A phenylalanine near the C terminus, the only aromatic residue at the site, stood out on the helical surface addressed here. The target was prefoldin from Fungi incertae sedis, and the binder was a 72-residue helical miniprotein. All structures and binding outcomes below came from computational prediction rather than measurement.

Target sequence: MEENLKQMLIGMQNKMIEDSRQLSTVKAQIQAKEREKRLSELTYKEVSQIGDNIRTYKSVGKMFLQADKSVLEKEIKGRIDVSNEGIKALEKKATYLERNINEINGNLKDIFNRRS

Starting binder sequence: MLSSIKYQIIQELLQIVIKLLDKMTPEQREEIMEMFRKTFEAIDNASDEEARRIAQEYKEKFRDFFRKNGLL

In silico complex, binder last:
Amino acid sequence: MEENLKQMLIGMQNKMIEDSRQLSTVKAQIQAKEREKRLSELTYKEVSQIGDNIRTYKSVGKMFLQADKSVLEKEIKGRIDVSNEGIKALEKKATYLERNINEINGNLKDIFNRRS
Amino acid sequence: MLSSIKYQIIQELLQIVIKLLDKMTPEQREEIMEMFRKTFEAIDNASDEEARRIAQEYKEKFRDFFRKNGLL
């Protein structure tokens, strides 16, 4: 019993350390994706405002900017969509890891309650 | 949901116990298991704010146990 208890506790400790490390990494990845998304949203807003500044840039390159504006807007929206899908996938992984952590806690409680 | 604070408290206590488990008698191991059970009950019933105070309290209890039994 005592040797089996030590091996069981070591195994659970290793799972706790790994789950904690993975969850921390996933949360950092979500934050990075959210920052990237916010930067893309700001860039999209700036590109959309080229129309509002047409008189300033009209004498320099209005027709050229309008062609590039449509392409740029589409590309930036695509980046926002990719970021959103990445965040969604990472949030699912975070939820899965949190469920694993709760399972480990339940198993620990069972081990310590077997003697009552 | 087990909070990050509560999970970290349990993880820290478990690490200490595992390091010393081979040096414990069967009677000492039973006492450690009971101390863990009480720790779980206290943490389950506590808010995250209270868990920090409870963590410090139980860390001192574990340390006192190890010191009194010559394990530190």

The site joined the target's two ends. Its N-terminal helix presented L5, L9, I10, M16 and I17 among the polar E2, E3, K6 and Q13, while the C-terminal stretch supplied I101, N105, L108, K109 and F112. The binder's first helix lay mainly against the former and its second helix mainly against the latter. Each variant was compared with the parent sequence, the best design up to that point, and mutations always refer to the binder.

Carrying I10V/L14I/F40V, the binder was predicted to bind far worse than the parent sequence, and no reliable complex emerged. In the parent, I10 had touched target M16, L14 had rested against target L9, Q13 and L108, and F40 had covered target L108, K109 and F112. All the replacements were β-branched and two were smaller, so they may have fallen short of these surfaces, although no single mutation could be blamed.

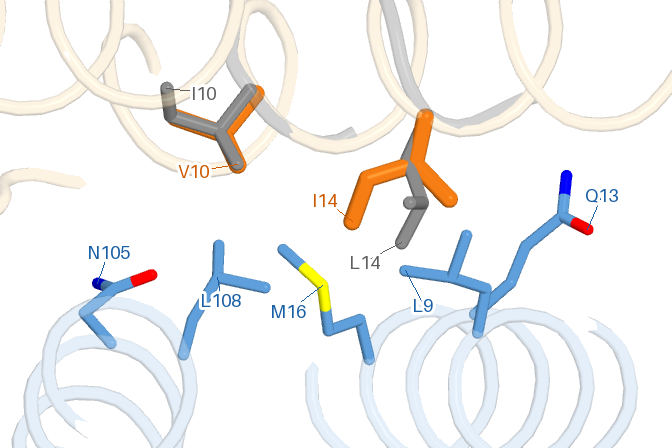
L14I and I10V near target L9, Q13, M16 and L108, with old side chains gray, new ones orange and target residues blue. These views use one predicted model apiece and draw its polar contacts as dashes; a bond that most other predictions lack is treated as absent in the text.

Introduced into this binder, L2P/L14Y/L21H was a severe setback for predicted binding, leaving its placement uncertain. Binder L2 had made a backbone hydrogen bond to target N102, and L21 had lain along target K6. Proline lacks an amide hydrogen and restricts the backbone, tyrosine may have crowded the space at position 14, and histidine is a poorer partner than leucine for a lysine's hydrocarbon stem.

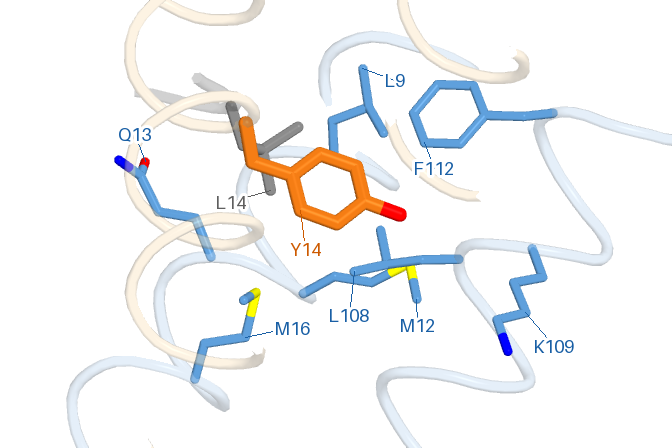
L14Y, laid onto the earlier design's pose, with target L9, Q13, L108 and F112.

According to the model, R37G/F40M/F62L would make binding stronger, and this variant became the parent sequence. In the second helix, M40 kept phenylalanine's contacts with target L108, K109 and F112, perhaps fitting them more easily with its flexible chain. G37 gave up arginine's contact with target N113 and only grazed F112, while position 62, in the third helix, stayed off the interface. Binder Q11 and Q15 gained contacts with target I17 and Q13, respectively, and L14 lost target L9. The credit belonged to the set.

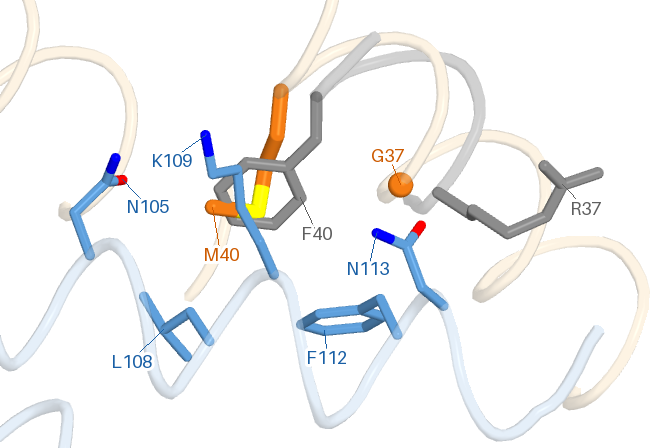
F40M and R37G with target L108, K109, F112 and N113.

The binder with Q15H/D22Q underperformed the parent sequence in the prediction. H15 still lay against target Q13 and added a hydrogen bond to it, but the uncharged Q22 lost aspartate's salt bridge with target K6 and scarcely reached that lysine. The ion pair may have been worth more than the new hydrogen bond.

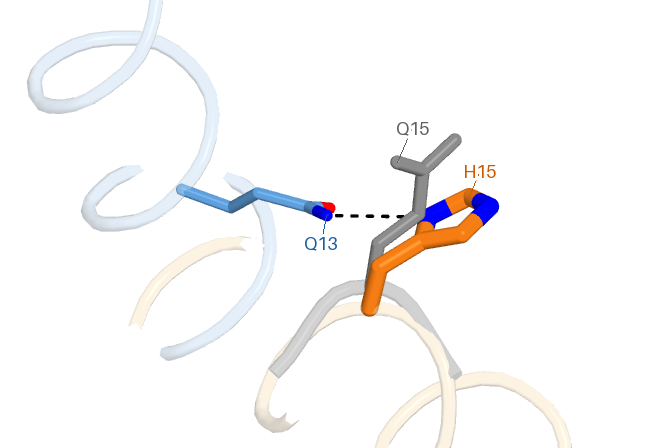
Q15H beside target Q13.

Carrying Q11S alone, the binder was expected to bind worse than the parent sequence. Glutamine at this first-helix position had spanned target M16 and I17, whereas the short serine reached only M16. Binder L2 also lost its hydrogen bond to target N102, although Y7 acquired one. The result suggested that position 11 needed enough length to cover both hydrophobic residues.

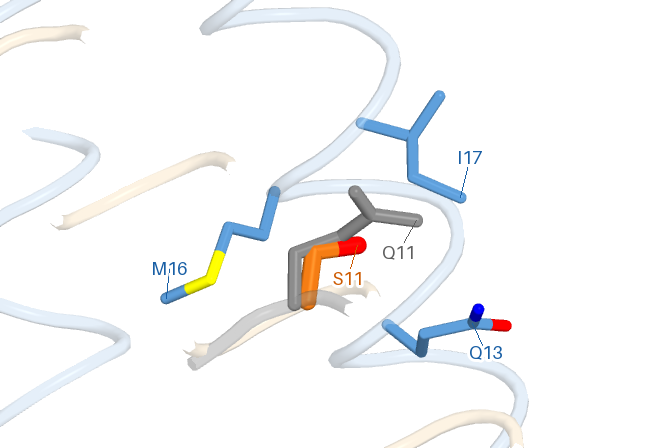
Q11S with target Q13, M16 and I17.

The pair Q15M/I18W was a major setback for modelled binding and yielded no dependable pose. Binder Q15 had touched target Q13, and I18 had fitted against target L9, I10 and Q13. A rigid indole was plausibly too bulky for that patch, though the accompanying methionine could not be excluded as a cause.

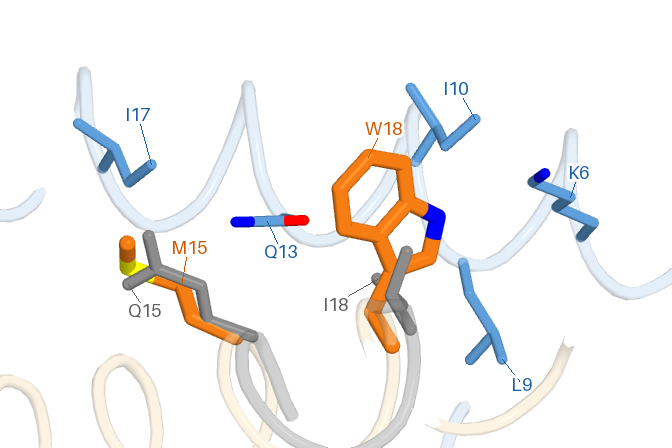
I18W and Q15M with target K6, L9, I10, Q13 and I17.

On this prediction, Y7H/I18L/E41R would make binding weaker. H7 kept tyrosine's contact with target I101 but lost M16, and L18 touched the same residues as isoleucine. R41 formed a hydrogen bond to target N113, yet put a positive charge where glutamate had brushed target K109. Elsewhere, binder L21 and D22 stopped packing against target K6, L21 and R29 met target M1, and the L2 hydrogen bond disappeared, suggesting a less favorable seating of the binder.

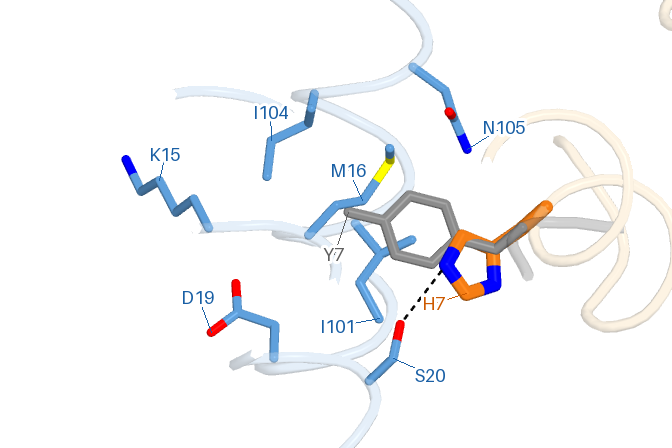
Y7H with target M16, I101 and neighboring residues.

The binder with L21M/G37N fell far short of the parent sequence in predicted binding and could not be placed with confidence. Binder L21 had leaned on target K6, and G37 had just skimmed target F112. The old contacts did not explain so large a loss, particularly since position 37 had once accommodated arginine.

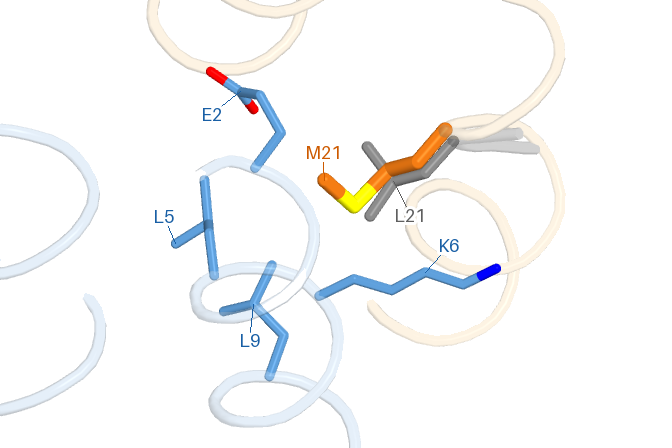
L21M with target E2, L5, K6 and L9.

Carrying E30M/F36Y, the binder was computed to bind worse than the parent sequence. M30 lost glutamate's marginal contact with target R115, along with a charge that complemented it. Y36 still met target F112, but brought a hydroxyl group to a nonpolar contact, where it may have been costly to bury. The hydrogen bond from binder L2 to target N102 was again lost.

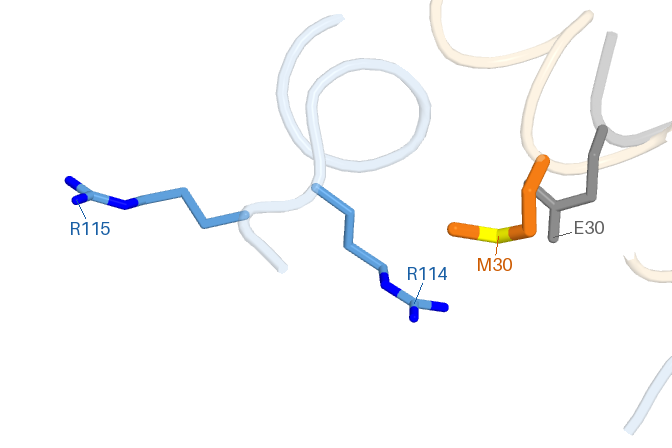
E30M near target R114 and R115.

Introduced together, Y7V/L72I improved predicted binding and was carried forward. V7 retained target I101 and released M16, while the terminal residue 72 had no lasting target contact in either form. Binder Q11 gained a hydrogen bond to the backbone of target M16 and I18 reached target K6, although Q15 loosened from target Q13 and D22 approached the like-charged target E3. Since H7 had also released M16, that loss alone could not explain either outcome. A compact, nonpolar valine may have let the first helix settle better.

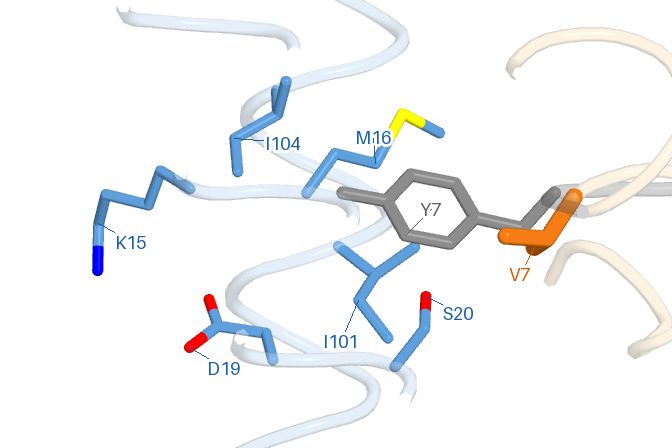
Y7V with target M16, I101 and neighboring residues.

In the model, Q15N left binding essentially unchanged, and the parent sequence was kept. Both amides made only glancing contact with target Q13, so shortening the side chain by a methylene apparently removed little of value.

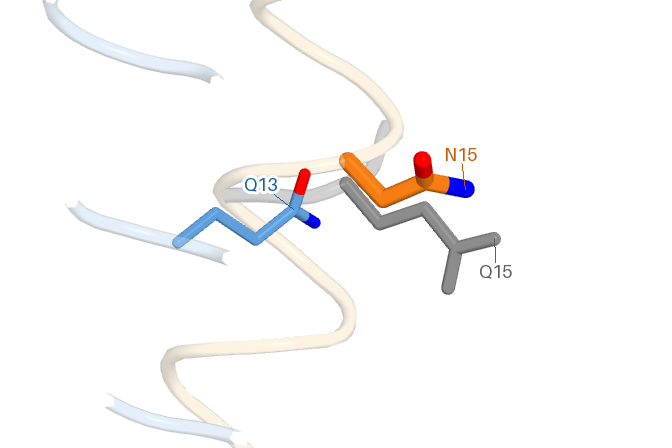
Q15N beside target Q13.

The binder with D22K/M33A was predicted to underperform the parent sequence badly, with no trustworthy arrangement of the chains. Binder D22 had formed a salt bridge with target K6, and lysine would turn that attraction into repulsion, even while relieving the conflict with target E3. Binder M33 had linked target L5 and F112, a span that alanine could hardly cover. Either change could have been responsible.

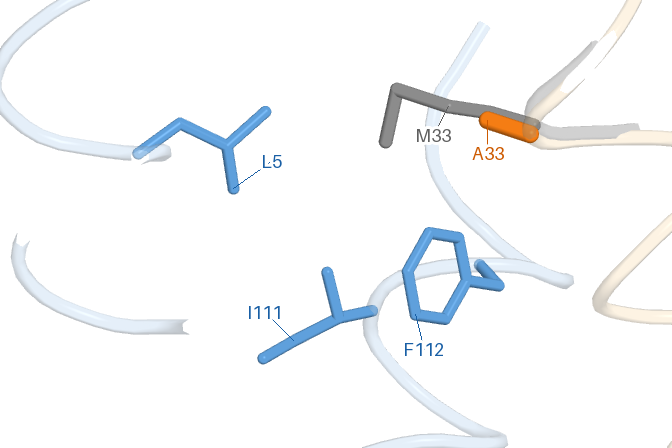
M33A with target L5, I111 and F112.

Carrying M33F/F36M, the binder was predicted to bind better than the parent sequence, which it replaced. The mutations exchanged an aromatic ring and a flexible thioether one helical turn apart. F33 still contacted target L5 and F112, and M36 still contacted F112, so the gain probably reflected a better fit to the same partners. It came even though binder Q11 lost its contact with target M16 and its hydrogen bonds to the M16 backbone and S20.

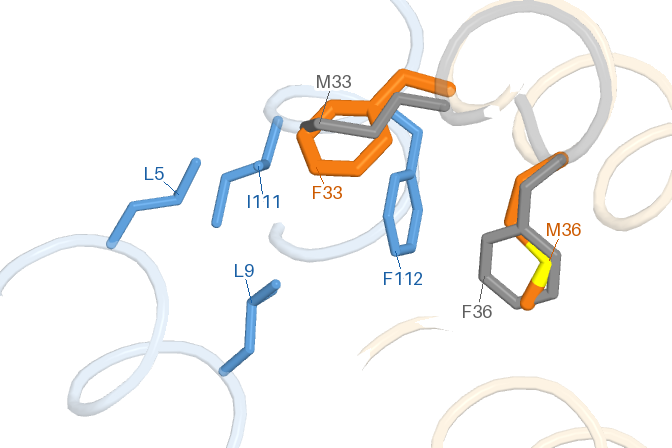
M33F and F36M with target L5, L9, I111 and F112.

Introduced into this binder, Q11L was an improvement for modelled binding and entered the parent sequence. Glutamine had touched target Q13 and I17, with a backbone hydrogen bond to Q13. Leucine gave up that bond but covered Q13, M16 and I17 together. Taken with Q11S, this single mutation suggested that the position rewarded a nonpolar side chain large enough to span the patch.

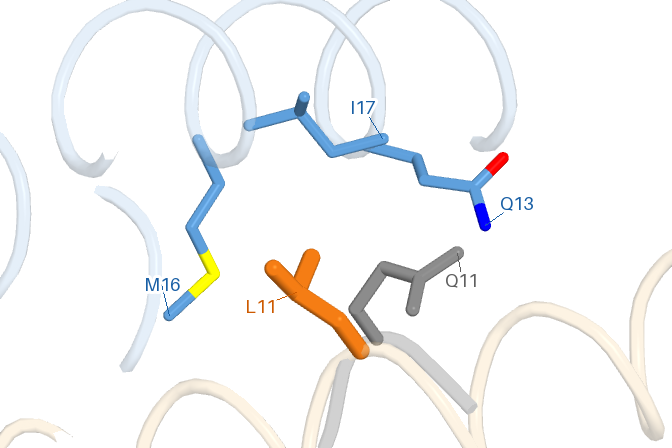
Q11L with target Q13, M16 and I17.

On this prediction, E34S/D48E would make binding no different, so it was not adopted. Serine, like glutamate, only brushed target F112 and N113, and position 48 in the third helix remained clear of the target. A new contact between binder E30 and target R114 brought no evident benefit.

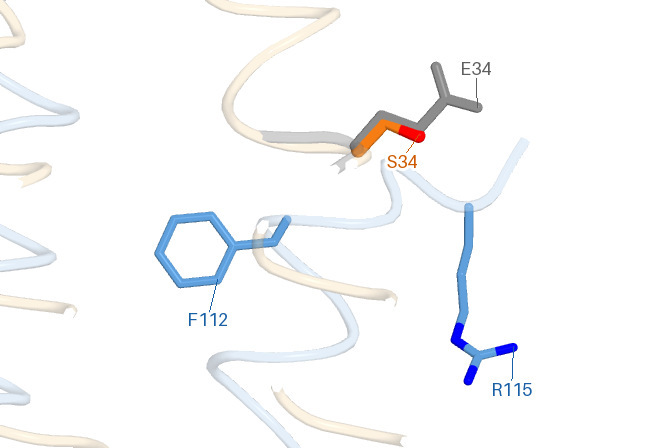
E34S near target F112 and R115.

The binder with E34S/E41D matched the parent sequence in predicted binding and did not displace it. S34 again stayed at the margin. Binder E41 had both lain against target K109 and formed a salt bridge with it, and the shorter D41 kept just the salt bridge. The charge seemed to matter more than the length of the side chain.

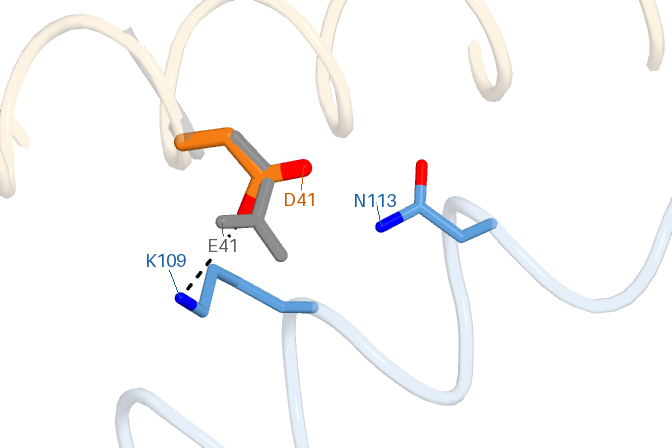
E41D with target K109 and N113.

Carrying M1S/E41D, the binder was expected to bind much like the parent sequence, which was retained. Its first residue hardly touched target N102 as either methionine or serine, and D41 once more preserved the ion pair with target K109, supporting the view that either acid served there.

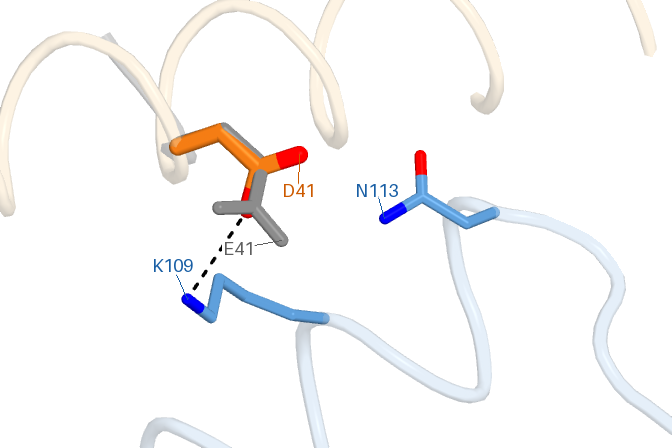
E41D alongside target K109 and N113.

Introduced into this binder, I18T/R29V/E34A was a setback for predicted binding. Binder I18 had contacted target K6, L9, I10 and Q13, but the smaller, more polar threonine held only L9. V29 lost arginine's salt bridge with target E2, and A34 remained peripheral. Given the earlier tolerance of serine at 34, the changes at 18 and 29 were the likelier causes.

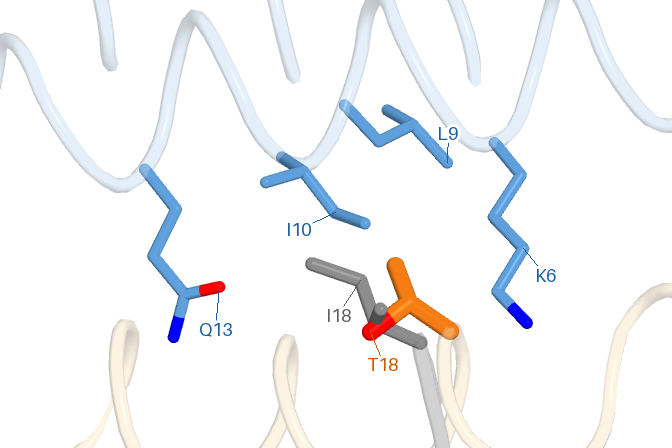
I18T with target K6, L9, I10 and Q13.

The best design overall was therefore the parent sequence established by Q11L, carrying Y7V/Q11L/M33F/F36M/R37G/F40M/F62L/L72I. It had a confidently modelled interface and was predicted to bind far better than the starting design.

Final binder sequence: MLSSIKVQIILELLQIVIKLLDKMTPEQREEIFEMMGKTMEAIDNASDEEARRIAQEYKEKLRDFFRKNGLI

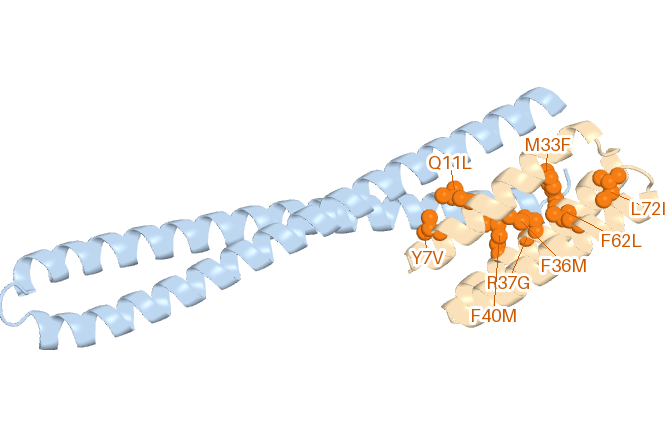
The final complex, with the target pale blue, the binder pale orange and side chains that differ from the start as orange spheres.

For this target, the predictions favored substantial nonpolar side chains at the center of both contacting helices. Binder F33, M36 and M40 gathered around target F112, with F33 extending to L5 and M40 to L108 and K109. On the first helix, a compact valine at 7 and leucine at 11 met target M16, the leucine also covering Q13 and I17. Binder L14 met target Q13, L108 and F112, I18 covered the patch around target L9 and I10, and L21 lay along target K6.

Around this core, the preferred designs paired opposite charges: binder D22 with target K6, R29 with target E2, and acids at 41 and 44 with target K109. Binder positions 1, 34 and 48 tolerated the changes tried, as did 15 when it remained an amide. The predictions argued against shortening position 11 to serine and, less directly because those mutations came in groups, against shrinking 18, 33 or 40, placing large aromatics at 14 or 18, and removing or reversing the charges that faced target E2, K6 and K109.